Designing a minibinder for an actinomycete NUDIX hydrolase

The target is a NUDIX hydrolase from Actinomycetes.

Target sequence: MASQHRETHGAAGVCLTHPGELVLISHEGDHWGLPAARPEGNEQPEETLVREILEEACALVTGYRLLGFSRSLCIEGHERGLVLVQSYWRAEVMVQPYEPRFEVRHRRLIPADPGSTFPLPRILAI

Starting binder, the first template: MKKFEIEIRLPADINIKARLSIDDNGEVDMTVEFSIEDLDDETKLIIAIILEFLKNQLRRRRR

The two are predicted to dock like this:
């Protein structure tokens, strides 16, 4: 059984408007997170990023730069040996009117305050 | 129960390691292996956002 790598690359966007607001999305309005997707077809990560931000956040990317990567290795459970690699991007965006077409149904803009500890679970659970 | 070892690599040689456990009820326990308090506030915010994203992604993993 040599299926160690089932998913190797995705892209997620830390999306900032020009005034400095963070754009978050949610499926049901209870958990807020980043626009993120796996590549479709032969997409490069930048192409995945631009597509997912438009589709999930109704926002146009005007600039981006790579922030970094995460690698998650499943060490216990039915998926033991699975490696998930995610790229993270700082994306400058211009939001458009919110017209959800997919499973993501909510968008929220919040101040991106570098001086605060951002307790995502508490904020996103409201 | 599922368990993951997580490595996050950011610019300026920042390398964050964490371990995440998810029980059968979907309860998540995450331990970061070293302190991030001496990093600047923007970097800490980015790390917090990434960890929260991973927590939710790995908890809900299906397909």
């Amino acid at each position: 059984m040599a299926s160690q790598h089932r998913e190797t690359h995705g892209a997620a966007g830390v999306c900032l408007t020009h005034p400095g607001e963070l754009v978050l999305i949610s499926h049901e309005g209870d958990h807020w997170g980043l626009p993120a997707a796996r590549p479709e077809g032969n997409e490069q990560p930048e192409e995945t990023l631009v597509r997912e931000i438009l589709e999930e956040a109704c926002a146009l990317v005007t600039g981006y730069r790579l922030l970094g990567f995460s690698r998650s290795l499943c060490i216990e459970g039915h998926e033991r040996g699975l490696v998930l690699v995610q790229s993270y991007w700082r994306a400058e965006v211009m939001v458009q009117p919110y017209e959800p077409r997919f499973e993501v149904r909510h968008r929220r803009l919040i101040p991106a305050d570098p001086g605060s500890t951002f307790p995502l679970p508490r904020i996103l659970a409201i | 129960m599922k368990k993951f070892e997580i490595e996050i690599r950011l610019p300026a040689d920042i390398n964050i390691k964490a371990r995440l456990s998810i029980d059968d009820n979907g309860e998540v326990d995450m331990t970061v292996e070293f302190s991030i308090e001496d990093l600047d506030d923007e970097t800490k915010l980015i790390i917090a956002i990434i960890l929260e994203f991973l927590k939710n992604q790995l908890r809900r993993r299906r397909r």

All structures and rankings here are computed predictions, and none has been checked by experiment.

Trial 1 puts aspartate in place of the binder's Leu10, which grazes target Leu67 and Gly68, and tyrosine in place of Arg61, which forms salt bridges with target Glu7 and Glu79 and rests on Leu84. The design ranks far worse. Tyr61 lies against target Leu82 and Leu84, but the salt bridges are gone. Their loss may matter, as may the charge now placed beside a target leucine.

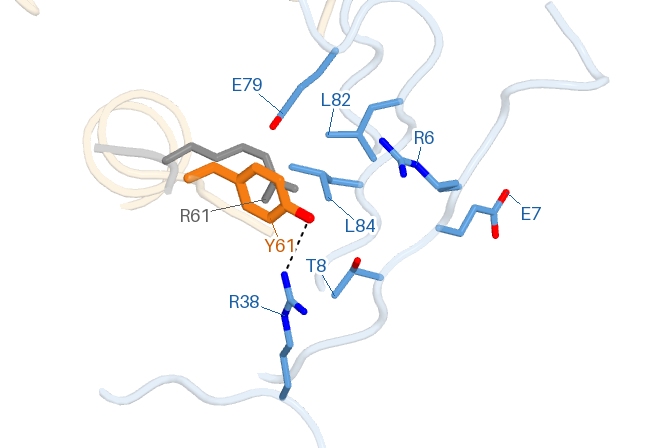
Tyrosine in place of Arg61 near target Glu7, Glu79, Leu82 and Leu84, with the old side chain gray, the new one orange and target residues blue. Here and below, any dashes link polar atoms that lie close in one sampled model; some don't hold up in repeat predictions, and the text doesn't count them.

Trial 2 brings tyrosine in place of both Lys3 and Leu10, and histidine in place of Arg61. Lys3 makes backbone hydrogen bonds with target Ile75 and Glu76 and a salt bridge with the latter. This variant also ranks far worse, and the binder shifts on the target. Tyr3 keeps only its packing against Ile75, Tyr10 meets Leu67, and His61 finds no lasting partner. Lost strand pairing and salt bridges probably outweigh the added packing.

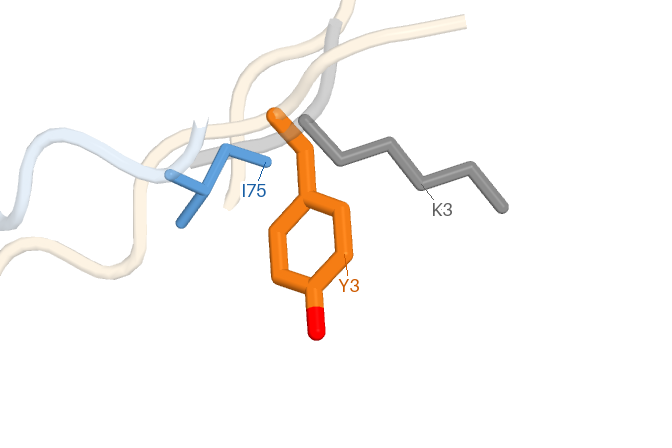
Tyrosine in place of Lys3 beside target Ile75, with the old binder laid onto the new pose.

Trial 3 has lysine in place of Leu10, valine in place of Ile50, which leans on target Tyr88, and histidine in place of Lys55, which has no regular partner. The ranking is far worse. Lys10 and Val50 keep their predecessors' neighbors, and His55 brushes target Arg122, so the contacts explain little. All the designs lacking Leu10 have dropped sharply, hinting that it supports the binder's own fold.

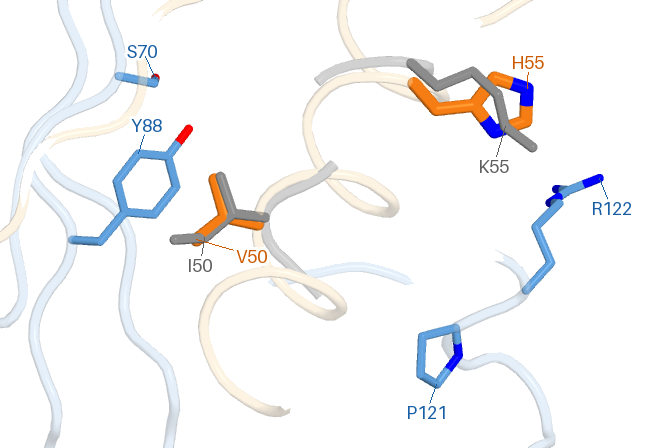
Valine in place of Ile50 and histidine in place of Lys55, with target Ser70, Tyr88, Pro121 and Arg122.

Trial 4 tests leucine in place of Ile8, aspartate in place of Gln57 and phenylalanine in place of Arg60. The old residues make only glancing contact: Ile8 with target Phe69 and Ser70, Gln57 with Gln86, and Arg60 with His31. The design ranks about level, and the template stays. Leu8 settles against Ser70 and Tyr88 and Phe60 against His31, while Asp57 loses touch. Leucine presumably serves because it preserves the size and hydrophobicity of isoleucine.

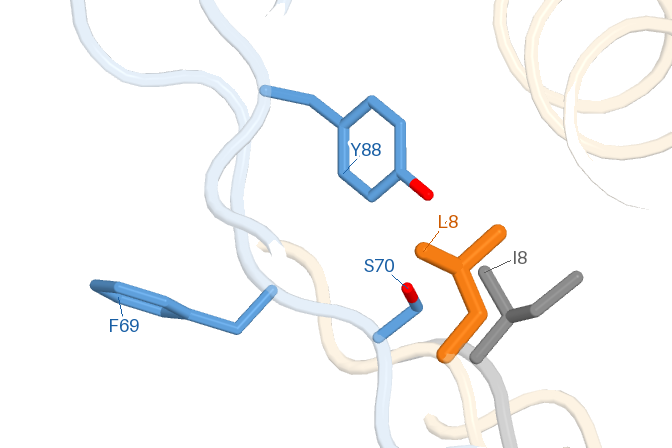
Leucine in place of Ile8, with target Phe69, Ser70 and Tyr88.

Trial 5 uses arginine in place of Glu7, lysine in place of Glu52 and arginine in place of Gln57. The binder's Glu7 pairs through its backbone with target Arg71, and Glu52 skims target Pro121 and Leu124. The ranking hardly moves. Arg7 keeps the pairing, Lys52 hydrogen-bonds to the Leu124 backbone, and Arg57 still only grazes Gln86. Position 7 likely tolerates charge reversal because its bond uses main-chain atoms.

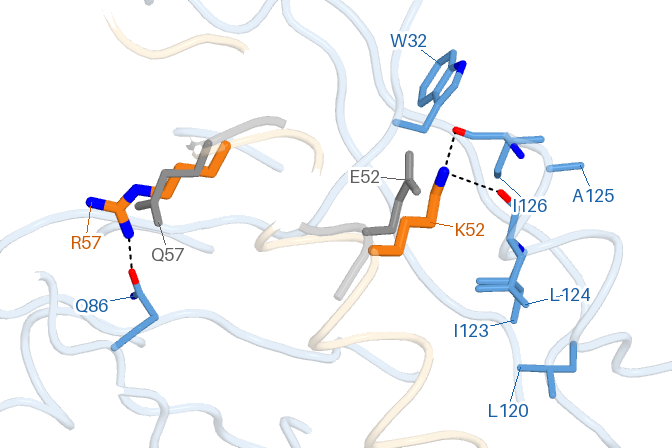
Lysine in place of Glu52 and arginine in place of Gln57, with target residues including Trp32, Gln86 and Leu124.

Trial 6 sets glutamine in place of both Phe53 and Arg62. Phe53 sits among target Ala12, Leu34, Ala36, Gln86 and Tyr88, whereas Arg62 has no consistent contact. The result ranks about the same. Gln53 touches Leu34 and hydrogen-bonds to its backbone, and the binder's Asn56 now bonds to the backbone of target Trp32. These polar contacts appear to make up for the lost aromatic packing.

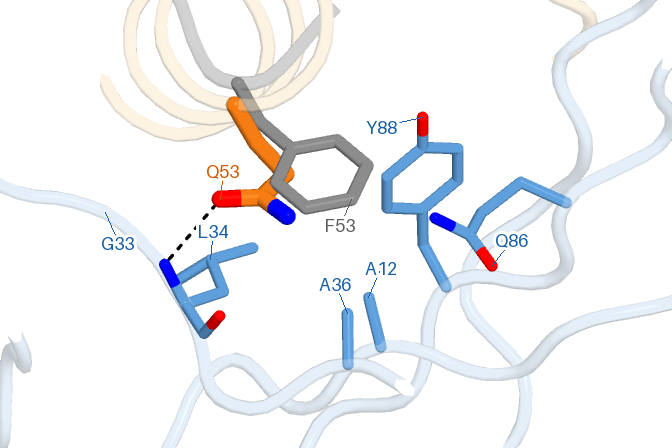
Glutamine in place of Phe53, with target Ala12, Gly33, Leu34, Ala36, Gln86 and Tyr88.

Trial 7 places leucine at both Glu7 and Ile8, and histidine in place of Arg19, which brushes target Ile75. Again the ranking is essentially unchanged. Leu7 holds the backbone bond to Arg71, Leu8 meets Ser70 and Tyr88, and His19 is out of contact. The pairing at position 7 evidently needs no charged side chain.

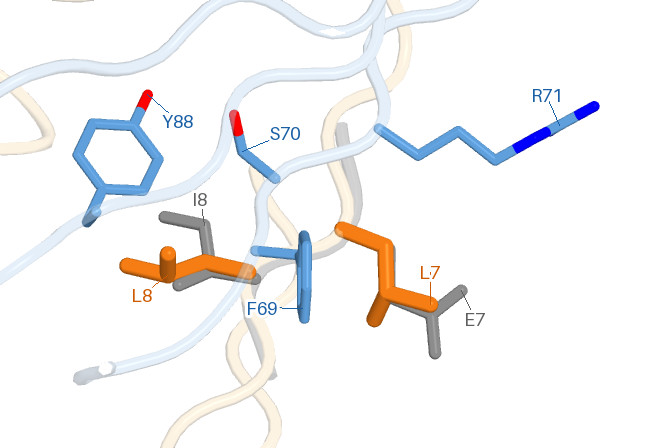
Leucine in place of both Glu7 and Ile8, with target Phe69, Ser70, Arg71 and Tyr88.

Trial 8 alters the binder's helix, with lysine in place of Leu45, methionine in place of Phe53 and arginine in place of Leu54. Leu45 rests on target Pro114 and Leu54 on Ser70. This design ranks worse. Lys45 merely skims target Ser116, Met53 retains part of the phenylalanine's packing, and Arg54 hydrogen-bonds to target Ser72 and Gln86. Those bonds may not repay the cost of putting charges on a largely hydrophobic face.

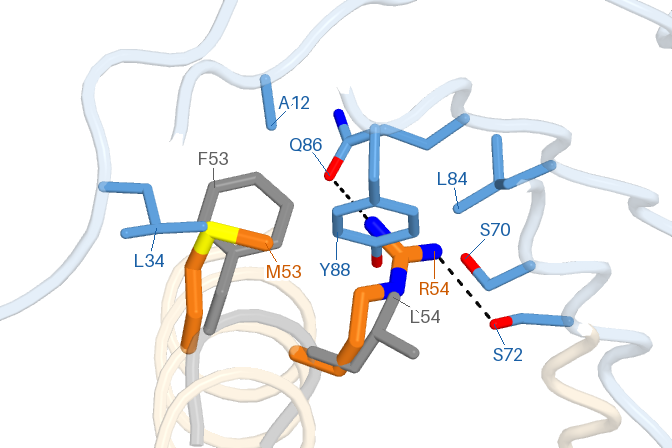
Methionine in place of Phe53 and arginine in place of Leu54, with target residues including Leu34, Ser72, Gln86 and Tyr88.

Trial 9 changes the first strand, with glutamine in place of Ile6, which lies against target Ser72, aspartate in place of Glu7 and threonine in place of Ile8. It ranks far worse. Yet Gln6 gains a hydrogen bond to Ser72, Asp7 keeps the pairing with Arg71, and Thr8 touches Ser70. The cause may lie beyond these contacts: polar residues at 6 and 8 could weaken the binder's core, and aspartate is a poor strand former.

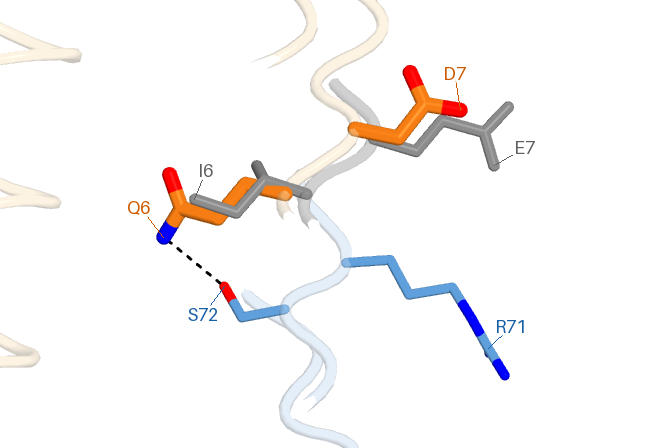
Aspartate in place of Glu7 and glutamine in place of Ile6, with target Arg71 and Ser72.

Trial 10 takes methionine in place of Leu45, the neighbor of target Pro114, and glutamine in place of the lightly engaged Glu52. It ranks alongside the template. Met45 keeps Pro114 and also reaches target Ala112, while Gln52 makes no lasting contact. A flexible hydrophobic chain seems an adequate stand-in for leucine here.

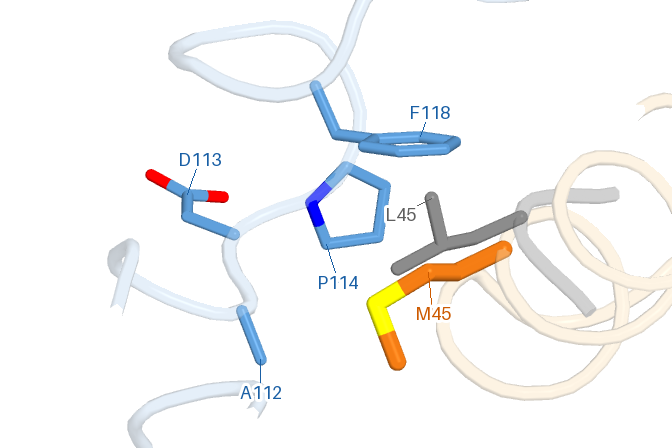
Methionine in place of Leu45, with target Ala112, Asp113, Pro114 and Phe118.

Trial 11 combines glutamate in place of Ile8, beside target Phe69 and Ser70, with tyrosine in place of Leu45. The outcome is a far worse ranking. Glu8 touches Ser70, and Tyr45 trades Pro114 for Ala112. The binder's Ile46 and Ile49 also lose their respective contacts with target Leu67 and Val14. Either a partly buried charge or a bulky ring could be unsettling the helix.

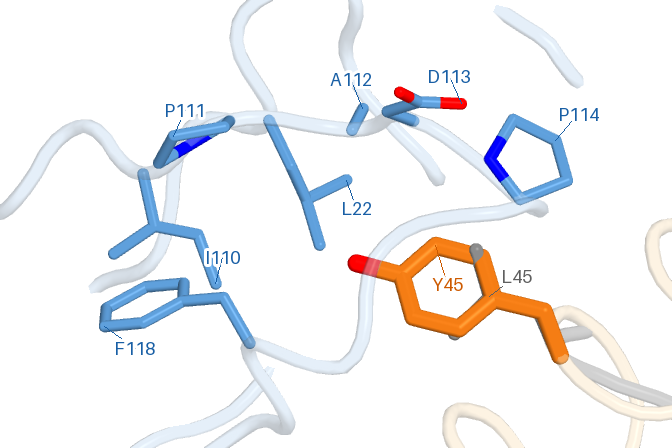
Tyrosine in place of Leu45, with target residues including Leu22, Ala112, Pro114 and Phe118.

Trial 12 introduces asparagine in place of both Lys2, which grazes target Glu76, and Ile8. The design ranks far worse, and it cannot be placed reliably on the target, so there are no new contacts to read. Position 8 is the likelier cause, since the designs with threonine or glutamate there also fell, while those with leucine held level.

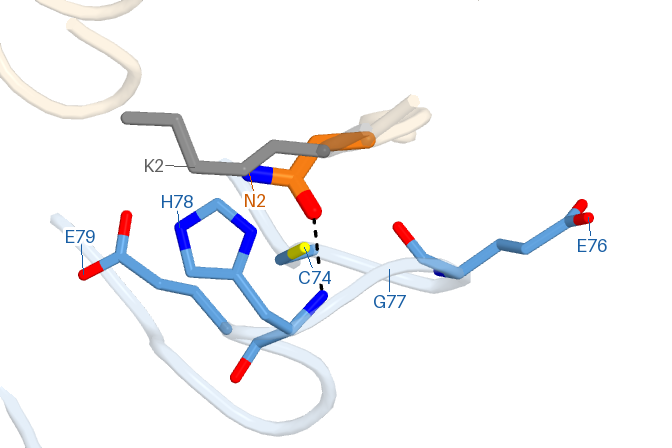
Asparagine in place of Lys2, with target Cys74, Glu76, Gly77, His78 and Glu79.

Trial 13 pairs tryptophan in place of Phe4, which lies along target Ser72, Leu73 and Cys74, with glutamine in place of Phe53. The design ranks better and becomes the template. Trp4 keeps those neighbors and extends to target Leu84, while Gln53 and Asn56 again bond to the backbone of target Leu34 and Trp32. Since the design with Gln53 in trial 6 only held level, the larger ring probably supplies the gain, although it is not tested alone.

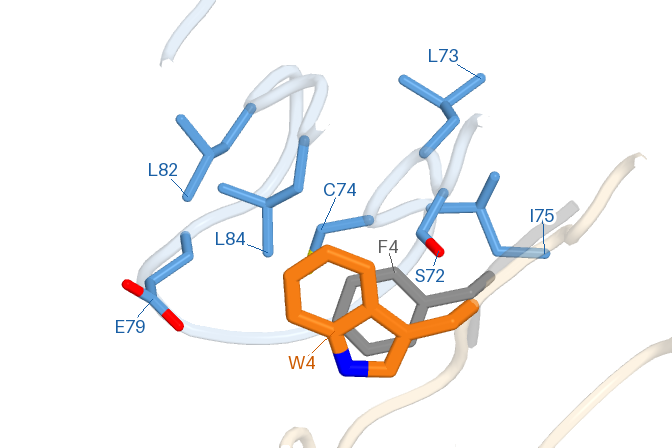
Tryptophan in place of Phe4, with target residues including Ser72, Leu73, Cys74 and Leu84.

Trial 14, built on this new template, has lysine in place of Asp41, which touches target Pro114, and glutamine in place of the unengaged Arg62. The ranking stays about where it was. Lys41 still meets Pro114 and Gln62 remains free. Proline is uncharged, which may explain why either charge serves beside it.

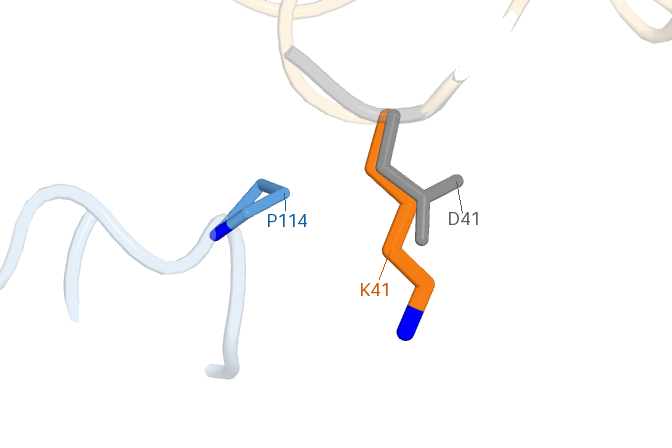
Lysine in place of Asp41, beside target Pro114.

Trial 15 puts lysine in place of Glu5, glycine in place of Ala48 and proline in place of Leu51. Glu5 pairs with the backbone of target Leu73 and rests on Ile75, Ala48 skims Pro121 and Ile123, and Leu51 lies against Ile123. The variant ranks worse. Lys5 keeps the pairing but loses Ile75, Gly48 makes only faint contacts, and Pro51 loses Ile123. Glycine and proline both tend to destabilize helices, which plausibly adds to the cost.

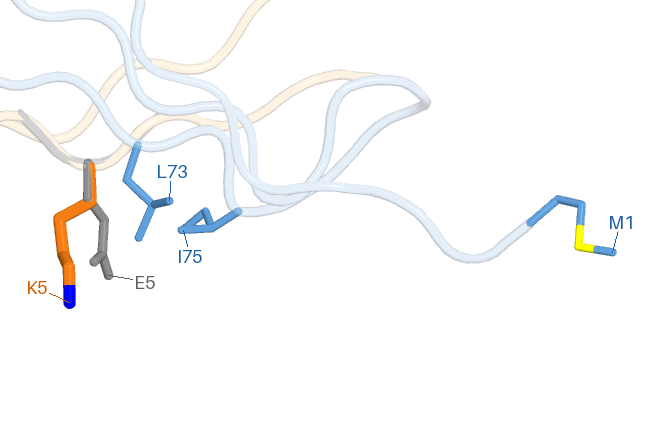
Lysine in place of Glu5, with target Met1, Leu73 and Ile75.

Trial 16 tries methionine in place of Lys2, valine in place of Phe34 and arginine in place of Lys44. Lys2 brushes target Glu76 and His78, Phe34 brushes Ile123, Ala125 and Ile126, and Lys44 has no regular partner. It ranks much like the template. Met2 touches the same residues just as lightly, and neither Val34 nor Arg44 engages the target, so little seems to be at stake.

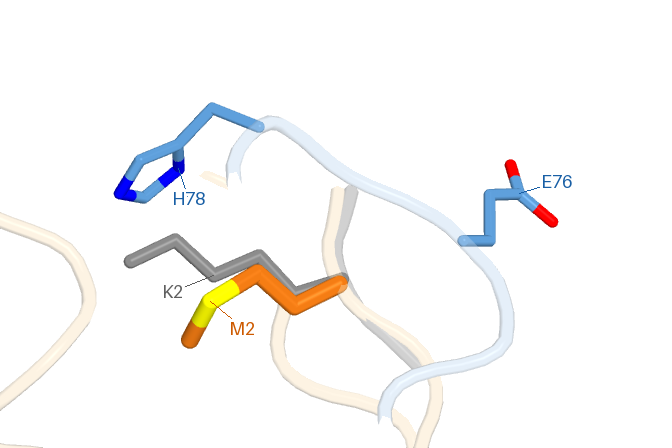
Methionine in place of Lys2, with target Glu76 and His78.

Trial 17 has lysine in place of Glu42, which forms a salt bridge with target Arg90, and glutamine in place of Glu52, which in this template rests on Pro121. The ranking shows no real change. Lys42 meets target Leu16 but sits near the like charge of Arg90, and Gln52 moves to Phe118. The bridge may be worth little, or new contacts, such as a backbone bond from the binder's Val32 to target Leu124, may offset its loss.

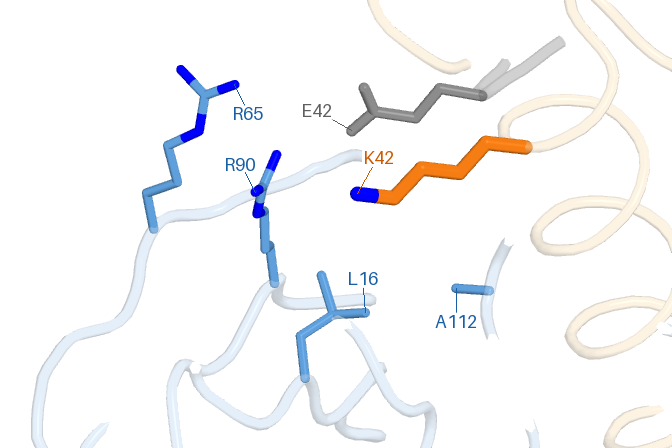
Lysine in place of Glu42, with target Leu16, Arg65, Arg90 and Ala112.

Trial 18 brings methionine in place of Lys2, at the fringe of target Glu76 and His78, valine in place of Ile22, which is not engaged, and leucine in place of Ile49, which sits against target Leu22 and Leu34. This design ranks better, and all three substitutions pass into the template. Met2 now lies against His78 and Glu79, Val22 stays out of contact, and Leu49 adds target Val14. Leucine's different branching may fit this hydrophobic pocket more closely, but the trial cannot apportion the gain.

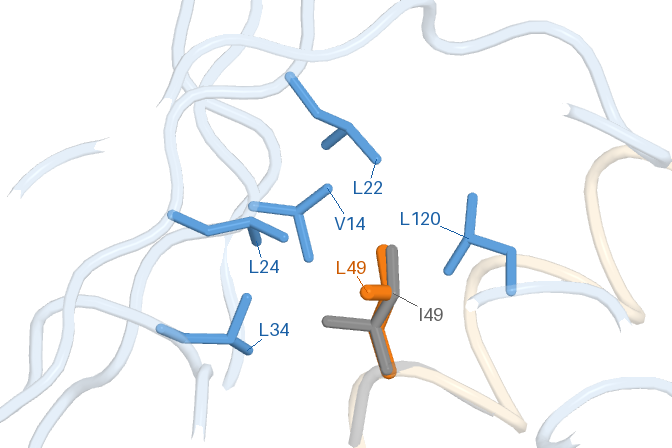
Leucine in place of Ile49, with target Val14, Leu22, Leu24, Leu34 and Leu120.

Trial 19 uses threonine in place of both Glu7 and Pro11, and glutamine in place of Glu52. Glu7 pairs with target Arg71, Pro11 grazes Leu67, and Glu52 now skims Trp32 and Ile123. The design ranks about the same and is not carried forward. Thr7 keeps the pairing, Gln52 touches Leu124, and Thr11, which has the backbone NH that proline lacks, pairs with Leu67 and rests against Leu66. The loss of a hydrogen bond from the binder's Arg59 to target His31 may offset this.

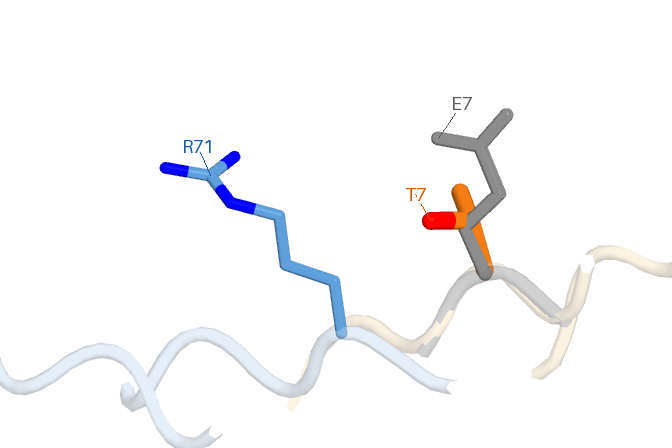
Threonine in place of Glu7, beside target Arg71.

The best design overall comes from trial 18. It carries Met2, Trp4, Val22, Leu49 and Gln53, ranks better than the starting binder, and has a confidently predicted interface.

Final sequence: MMKWEIEIRLPADINIKARLSVDDNGEVDMTVEFSIEDLDDETKLIIALILEQLKNQLRRRRR

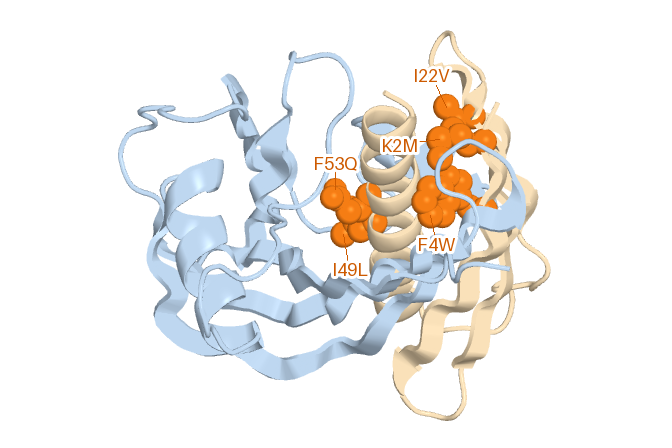
The whole final complex, with the target pale blue, the binder pale orange and side chains that differ from the start as orange spheres.

The predictions favor a binder that lays a strand along the target's strand from Phe69 to Glu76, paired through the backbone at binder positions 3, 5, 7 and 9. Position 7 accepts varied side chains. Position 4 appears to suit a large aromatic that reaches target Leu84, and positions 6, 8 and 10 are best left aliphatic, perhaps for the sake of the fold. Lys3 and Arg61 seem worth keeping opposite target Glu76 and Glu79.

On the helix, the predictions favor leucine or methionine at 45 near target Ala112 and Pro114, leucine at 49 among Val14, Leu22 and Leu34, and the original Ile50 and Leu54 against Tyr88 and Ser70. Position 53 can either pack with phenylalanine or bond to the Leu34 backbone with glutamine, and charge at 41, 42 and 52 seems to matter little. The things to avoid, each seen only alongside other substitutions, are polar residues at 6 and 8, any of the tested replacements for Leu10 or Arg61, lysine or tyrosine at 45, arginine at 54, and glycine or proline within the helix.